Antibody recognition of the repressor LexA

The target was the bacterial repressor LexA: MNEQDKWDKNSSKTIDIPLLGVVACGVPMLAEENILERIPIDTNIAKPPYKYFLLRAKGTSMNKKDIEEGDLLLVRVQSTANNGDIVVALVNDEATVKEYRKVGNIVVLKPHSTDPDNKRIILTENLVIQGIVVLVIPRV

The starting antibody Fv, with heavy (H:) and light (L:) chains each numbered sequentially, was: VH: DVQLKQSGPGLVQPSQSLSITCTVSGFSVDNFVDHWVRQSPGKGLEWLGVITYDGSTKYNAAFISRLTISKDNSKSQVFFKMNSLQANDTGIYYCGRGENEDVILYWGQGTSVTVSS VL: DIQMTQTTSSLSASLGDRVTISCRASQDIGMDLNWYQQKPDGTVKLLIYYADILYSGVPSRFSGSGSGTDYSLTISNLEQEDIATYFCQQYDKGLTTFGGGTKLEIK

Backbone model:
Amino acid sequence: MNEQDKWDKNSSKTIDIPLLGVVACGVPMLAEENILERIPIDTNIAKPPYKYFLLRAKGTSMNKKDIEEGDLLLVRVQSTANNGDIVVALVNDEATVKEYRKVGNIVVLKPHSTDPDNKRIILTENLVIQGIVVLVIPRV
Amino acid sequence: DVQLKQSGPGLVQPSQSLSITCTVSGFSVDNFVDHWVRQSPGKGLEWLGVITYDGSTKYNAAFISRLTISKDNSKSQVFFKMNSLQANDTGIYYCGRGENEDVILYWGQGTSVTVSS
Amino acid sequence: DIQMTQTTSSLSASLGDRVTISCRASQDIGMDLNWYQQKPDGTVKLLIYYADILYSGVPSRFSGSGSGTDYSLTISNLEQEDIATYFCQQYDKGLTTFGGGTKLEIK
């Protein structure tokens, strides 16, 4: 790699972010059988040293937050959240995407949906946060 | 028990400033938010503003030109200052503490404020 | 701004009664609604948050319900200590706003 190539590379960088098939207990998140593909994302968006993964949105539980079925969700890996964050969380070993709200020892995972059948989830403990959604990439 | 105690004068002359200190005692987490709310005979309960743990403030636009909320975390004190009081500012002023901007978990005892000539 | 309406400003009931206090929002607030109790001495306490979640230490005779624009606080088996003014608060969008309150008296 010559000096000119090095300078050009440093001015515009991407990292390959794994698109996961499932987020659940008992399957290592970054195991090769769980990775559907790797998608390059600009490092100004997927910033080192944070770890990220992508999920494809399913259903309508967050469509009032402009998250539509088929969109890509860029998720920053972390085990905590602040009120108002959109989280990817495990509830009864199944992944859900909801807005995180906490009051005292109670956590409410709030949907933002045009479908009234999408219900909030109320938890007093045993919430497993996988990360927070930092970007929604619309389906083309 | 978490307790919020309010101190400050209850009688204010027109066009003067109101200052209230809210002192918080008991168990408290570091990620708290402090609210100010007033109750007046004509307008009921009105949210005035909030200050977060890191010192960021948000104000009701109707009061932003004359209201300042500040704090001293080392003394567990929150300060409320409102300028240019008029008769319609008469009411009960509350401080409150929550874990977010949405829910007020604990309320002070209230400071009754009368603006008179 | 979202307007919160408690159309009943004063309500009288007997001990042991079931009482329902209503609150209506000018638009859908997504269950972003709290209920507060203000005692005659001015003491204010949170009863219910997120429309129907009972706050820790609040007696179970209090319950909340509703969705969209229409919300209710229900007190089953009314007790003397429940004499108070009850306020709803929305925090869905913009400036948080309160209902006008419903004063509950024992007849």
């Amino acid at each position: 790699m010559n000096e000119q190539d090095k300078w050009d590379k440093n001015s515009s960088k991407t990292i390959d972010i794994p698109l996961l098939g499932v987020v659940a207990c008992g399957v290592p998140m970054l195991a090769e059988e769980n990775i559907l593909e790797r998608i390059p994302i600009d490092t100004n968006i997927a910033k080192p040293p944070y770890k990220y993964f992508l999920l494809r949105a399913k259903g309508t539980s967050m469509n009032k937050k402009d998250i539509e079925e088929g969109d890509l969700l860029l998720v920053r890996v972390q085990s905590t959240a602040n009120n108002g964050d959109i989280v990817v969380a495990l509830v009864n070993d199944e992944a859900t995407v909801k807005e995180y709200r906490k009051v005292g020892n109670i956590v409410v995972l709030k949907p933002h949906s045009t479908d009234p059948d999408n219900k909030r989830i109320i938890l007093t403990e045993n919430l497993v946060i996988q990360g927070i959604v930092v970007l929604v990439i619309p389906r083309v | 028990d978490v307790q919020l105690k309010q101190s400050g004068p209850g009688l204010v002359q027109p066009s003067q400033s109101l200052s209230i200190t809210c002192t918080v005692s008991g168990f408290s987490v570091d990620n708290f938010v402090d609210h100010w709310v007033r109750q007046s005979p004509g307008k009921g309960l009105e949210w005035l503003g909030v200050i977060t743990y890191d010192g960021s403030t948000k104000y009701n636009a109707a009061f932003i030109s004359r209201l300042t909320i500040s704090k001293d975390n080392s003394k567990s004190q929150v300060f409320f200052k409102m300028n240019s009081l008029q008769a319609n500012d008469t009411g009960i002023y509350y401080c409150g503490r929550g874990e977010n901007e949405d829910v007020i978990l604990y309320w002070g005892q209230g400071t009754s404020v009368t603006v008179s000539s | 701004d979202i307007q919160m309406t408690q159309t009943t400003s004063s309500l009288s009931a007997s001990l042991g009664d079931r009482v329902t206090i209503s609150c209506r929002a000018s638009q859908d607030i997504g269950m972003d609604l709290n209920w507060y109790q203000q005692k005659p001495d001015g003491t204010v306490k949170l009863l219910i948050y997120y429309a129907d979640i009972l706050y820790s230490g609040v007696p179970s005779r209090f319950s909340g319900s509703g969705s969209g624009t229409d919300y209710s606080l229900t007190i089953s088996n009314l007790e003397q200590e429940d004499i108070a003014t009850y306020f709803c608060q929305q925090y869905d969008k913009g400036l948080t706003t309160f209902g006008g309150g419903t004063k509950l008296e024992i007849k």

All structures and binding outcomes described here were computed, not measured.

The first step, H:p.Glu99Tyr/L:p.Asp52Trp, was expected to reduce affinity. It replaced acids in CDR-H3 and CDR-L2 with aromatic rings. Neither design could be placed reliably on LexA, so no contact explained the difference, and the starting sequence remained the baseline.

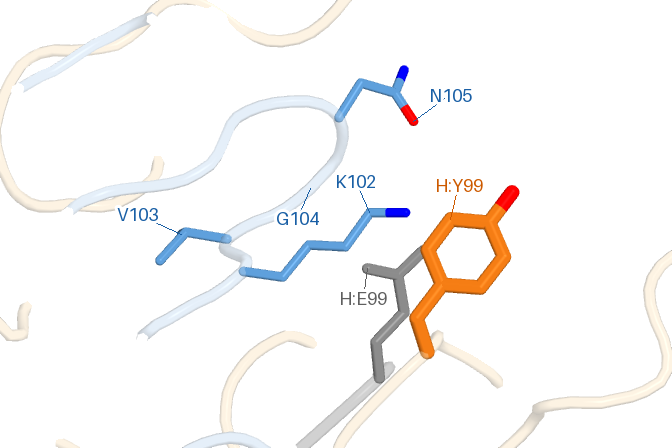
H:p.Glu99Tyr near target Lys102, Val103, Gly104 and Asn105, with the old side chain gray, the new one orange and target residues blue. Dashes in these pictures mark polar contacts in a single prediction; the text follows the consensus of the predictions, so the two can differ.

With H:p.Asn31Arg/L:p.Asp32Glu, predicted binding was stronger, and the pair entered the baseline. A defined binding mode emerged. H:Arg31 in CDR-H1 lay against target Asn82 and hydrogen-bonded to it, while L:Glu32 in CDR-L1 formed a salt bridge with target Lys110. Both side chains were longer than before, so added reach may have helped.

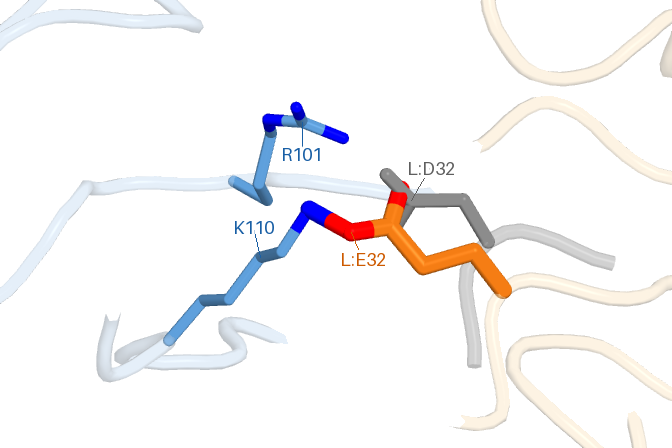
L:p.Asp32Glu with target Arg101 and Lys110.

H:p.Asp102Asn/L:p.Asp52Gly was expected to reduce affinity sharply and was discarded. H:Asp102 in CDR-H3 had formed a salt bridge with target Arg101, and L:Asp52 another with target Arg120. Without either charge, the model no longer settled on an arrangement, suggesting that one or both ion pairs anchored the antibody.

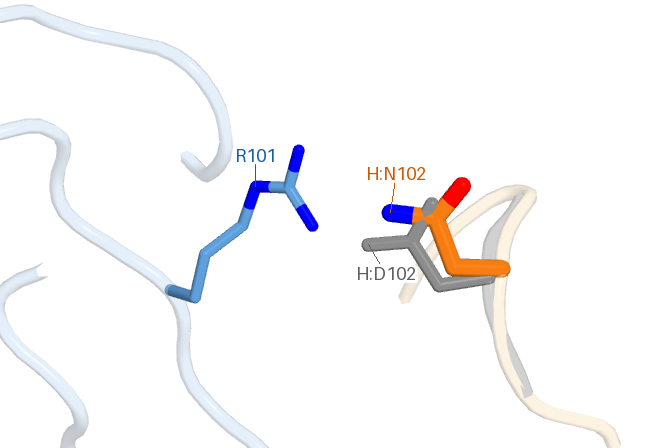
H:p.Asp102Asn, overlaid on the earlier design's pose, with target Arg101.

Predicted binding was much weaker after H:p.Leu105Lys/L:p.Tyr91Asp, and the baseline stood. H:Leu105 in CDR-H3 had only grazed target Val103, and L:Tyr91 in CDR-L3 had made no lasting contact. Such sparse contacts did not explain why the binding mode became uncertain, although new charges may have disturbed the loops.

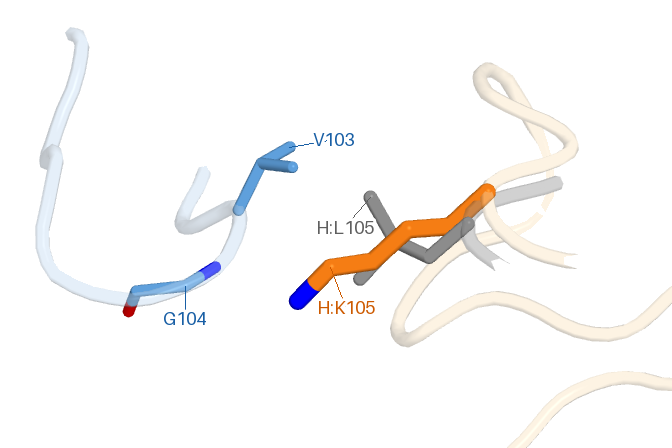
H:p.Leu105Lys with target Val103 and Gly104.

L:p.Tyr50Glu/L:p.Leu95Arg was expected to enhance affinity and became the baseline. In CDR-L2, L:Tyr50 had rested on target Val108, Lys110 and Arg120. The glutamate instead formed salt bridges with both basic residues and retained a backbone hydrogen bond to Arg120. L:Tyr49 and L:Ile53 now covered Val108, with the isoleucine also reaching Arg120. Neither residue at L:95 in CDR-L3 engaged LexA steadily, though an indirect contribution remained possible.

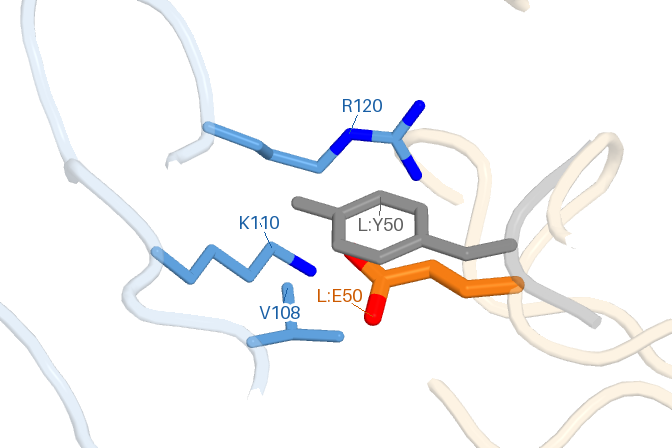
L:p.Tyr50Glu with target Val108, Lys110 and Arg120.

For H:p.Glu99Arg/H:p.Leu105Tyr, predicted binding was far weaker, so neither edit was kept. H:Glu99 had paired with target Lys102, and H:Leu105 had brushed target Val103 and Gly104. The variant had no dependable placement. Charge reversal beside a lysine was a plausible cause, as was the bulk of the tyrosine.

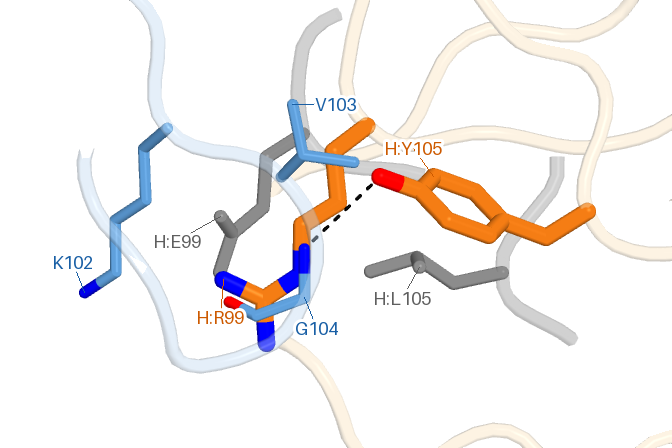
H:p.Glu99Arg/H:p.Leu105Tyr with target Lys102, Val103 and Gly104.

The step H:p.Val103Ile/L:p.Met31Gln weakened predicted binding and was dropped. Either residue at H:103 in CDR-H3 nestled against target Val103, and either at L:31 in CDR-L1 only skimmed target Arg120. The visible losses lay elsewhere: the salt bridge from L:Glu50 to Arg120 and a hydrogen bond from L:Ser56 to target Asn105.

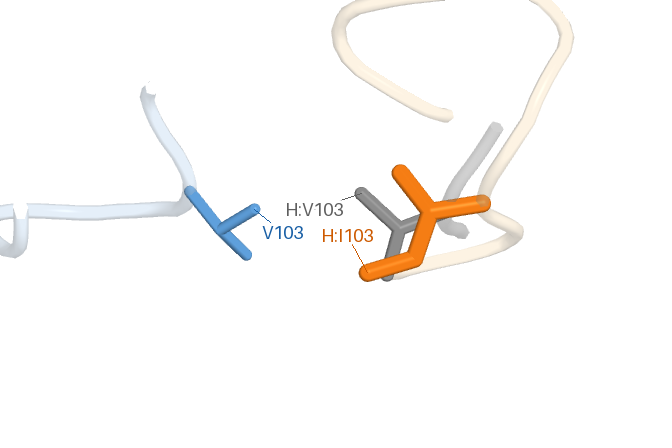
H:p.Val103Ile with target Val103.

H:p.Arg31Asn/L:p.Glu50Tyr, a double reversion, was expected to reduce affinity and left the baseline unchanged. H:Asn31 hydrogen-bonded to target Asn82, where the arginine had made a packing contact. L:Tyr50 again lay across target Val108, Lys110 and Arg120, but could not replace the glutamate's salt bridges. L:Ile53 also left Val108, and the L:Ser56 hydrogen bond disappeared.

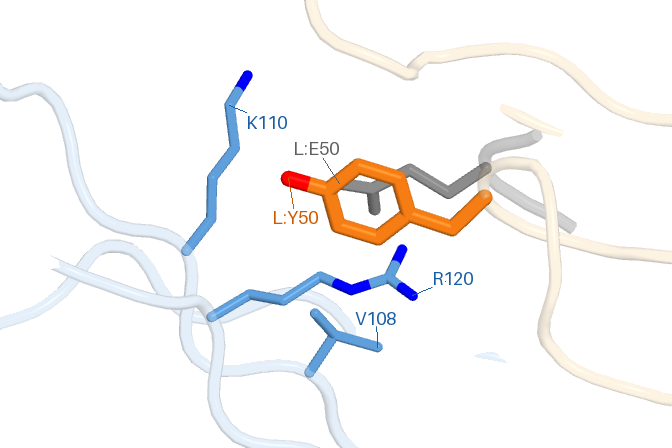
L:p.Glu50Tyr with target Val108, Lys110 and Arg120.

Predicted binding was weaker with L:p.Tyr49Ile/L:p.Glu50Thr, which was set aside. The framework residue L:Tyr49 had spanned target Val103 and Val108, whereas isoleucine reached only Val103. L:Thr50 hydrogen-bonded to target Arg120 but formed no salt bridges, and L:Ile53 withdrew from Val108 and Arg120. The smaller side chains apparently gave up both nonpolar coverage and charge pairing.

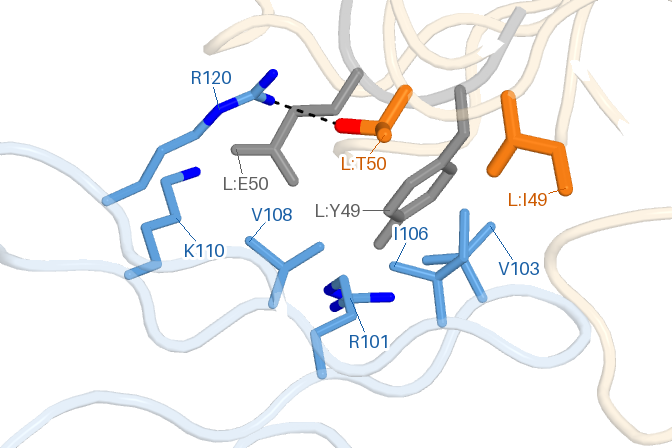
L:p.Tyr49Ile/L:p.Glu50Thr with target Arg101, Val103, Val108, Lys110 and Arg120.

L:p.Gly30Asp/L:p.Glu32Asp gave stronger predicted binding and was adopted as the baseline. In CDR-L1, L:Gly30 had scarcely met target Lys110. The aspartate engaged it through a salt bridge and a backbone hydrogen bond, and also hydrogen-bonded to target His112. L:Asp32 bridged both target Arg101 and Lys110, where glutamate had reached only the lysine. These gains seemed to outweigh the proximity of L:Asp30 to the target's own Glu99 and the loss of contacts from H:Arg31, L:Ile53 and L:Ser56.

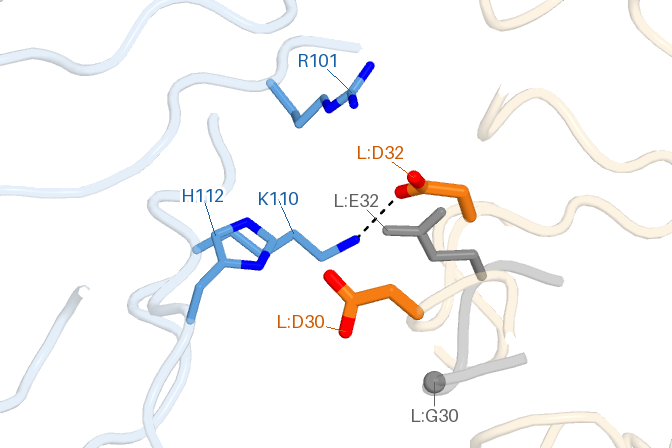
L:p.Gly30Asp/L:p.Glu32Asp with target Arg101, Lys110 and His112.

A large reduction in affinity was expected from H:p.Asp102Arg/L:p.Glu50Tyr, and the pair was rejected. H:Asp102 had hydrogen-bonded to target Asn83 and paired with target Arg101; arginine lost both interactions and put like charges together. L:Tyr50 exchanged salt bridges for packing, while H:Glu99 and H:Asn100 lost their bonds to target Lys102. Repulsion at Arg101 probably contributed, although it was not tested alone.

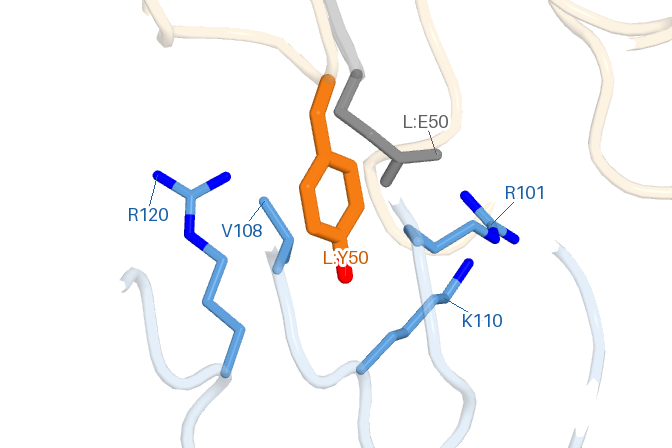
L:p.Glu50Tyr with target Arg101, Val108, Lys110 and Arg120.

L:p.Asp30Tyr/L:p.Tyr49Arg was expected to reduce affinity and was not carried forward. L:Tyr30 leaned on target Lys64 and His112 but lacked the salt bridge to Lys110. L:Arg49 touched only target Val103, where tyrosine had also covered Lys102 and Val108. CDR-H3 again lost its bonds to Lys102. A new salt bridge between L:Asp28 and Lys64 apparently could not compensate.

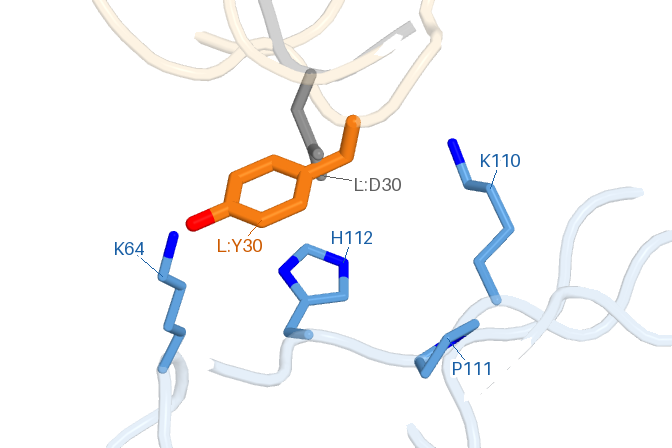
L:p.Asp30Tyr with target Lys64, Lys110, Pro111 and His112.

After L:p.Met31Asp/L:p.Glu50Tyr, predicted binding was much weaker, and the baseline held. L:Met31 had lightly touched target Lys110 and Arg120, but aspartate found no stable partner despite these nearby positive charges. L:Tyr50 kept neither the salt bridges nor the backbone hydrogen bond to Arg120. Adding an acid near a basic patch therefore did not guarantee an ion pair.

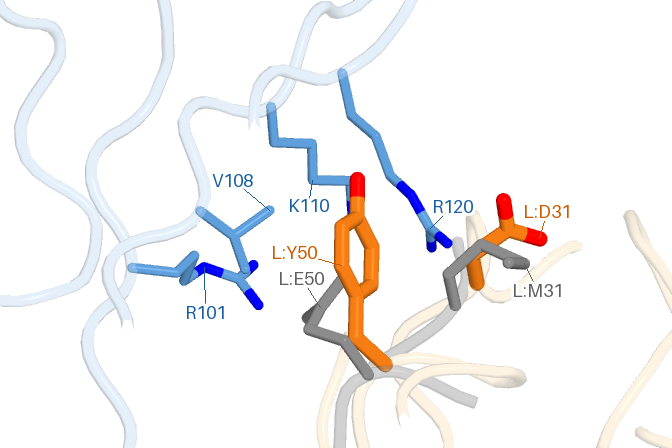
L:p.Met31Asp/L:p.Glu50Tyr with target Arg101, Val108, Lys110 and Arg120.

H:p.Leu105Met/L:p.Tyr49Met weakened predicted binding and was not retained. H:Met105 lost the leucine's contact with target Val103, while L:Met49 kept Val103 but gave up target Lys102 and Val108. The CDR-H3 bonds to Lys102 and the L:Asp30 salt bridge also disappeared. A flexible methionine seemed a poor substitute for the broad ring at L:49.

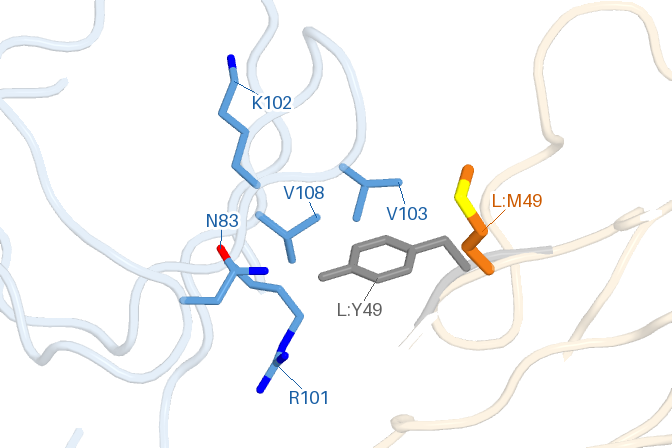
L:p.Tyr49Met with target Arg101, Lys102, Val103 and Val108.

H:p.Leu105Gln/L:p.Glu50Tyr was expected to enhance affinity and became the baseline. H:Gln105 preserved contact with target Val103. L:Tyr50 surrendered the salt bridges but kept the backbone hydrogen bond to target Arg120, and now lay against target Arg101, Val103 and Val108. H:Glu99 lost its Lys102 salt bridge and packed against Val103, which H:Val103 released, while L:Asp30 and L:Met31 closed in on target Lys110 and Arg120, respectively. Because the same tyrosine edit had appeared in weaker variants, its value probably depended on its surroundings.

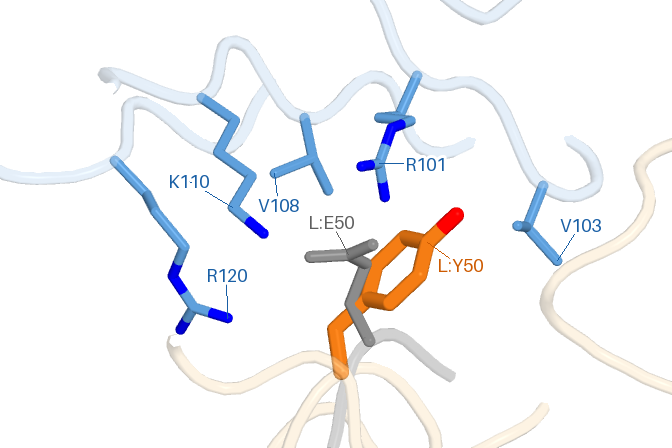
L:p.Glu50Tyr with target Arg101, Val103, Val108, Lys110 and Arg120.

That design was the best overall, with far stronger predicted binding than the start and a moderately confident interface. Its net edits were H:p.Asn31Arg/H:p.Leu105Gln/L:p.Gly30Asp/L:p.Leu95Arg, and its sequence was: VH: DVQLKQSGPGLVQPSQSLSITCTVSGFSVDRFVDHWVRQSPGKGLEWLGVITYDGSTKYNAAFISRLTISKDNSKSQVFFKMNSLQANDTGIYYCGRGENEDVIQYWGQGTSVTVSS VL: DIQMTQTTSSLSASLGDRVTISCRASQDIDMDLNWYQQKPDGTVKLLIYYADILYSGVPSRFSGSGSGTDYSLTISNLEQEDIATYFCQQYDKGRTTFGGGTKLEIK

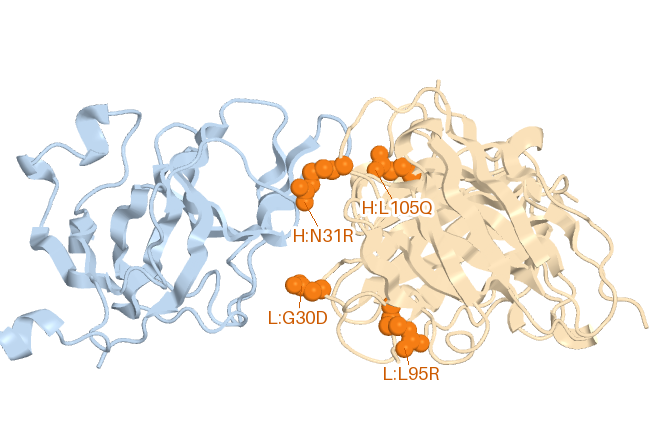
The final complex, with the target pale blue, the binder pale orange and side chains differing from the start as orange spheres.

The predictions favored acidic side chains facing three basic LexA residues: H:Asp102 at Arg101, L:Asp30 at Lys110, L:Asp32 at both, and L:Asp52 at Arg120. They also favored covering target Val103 and Val108, with tyrosine at L:49 and, alongside H:Gln105, at L:50; glutamate at L:50 fared better in the other combinations. Around this core, H:Arg31 hydrogen-bonded to target Asn82, H:Asn100 and H:Glu99 bonded to the target backbone at Lys102 and Gly104, and nonpolar L:Met31 and L:Ile53 packed against target Arg120 and Ile122.

The predictions disfavored variants that neutralized or reversed the anchoring acids, put positive charge at H:99, H:102 or H:105, or replaced L:Tyr49 or L:Met31. Since every step combined two edits, these preferences were inferred from pairs rather than established for single residues.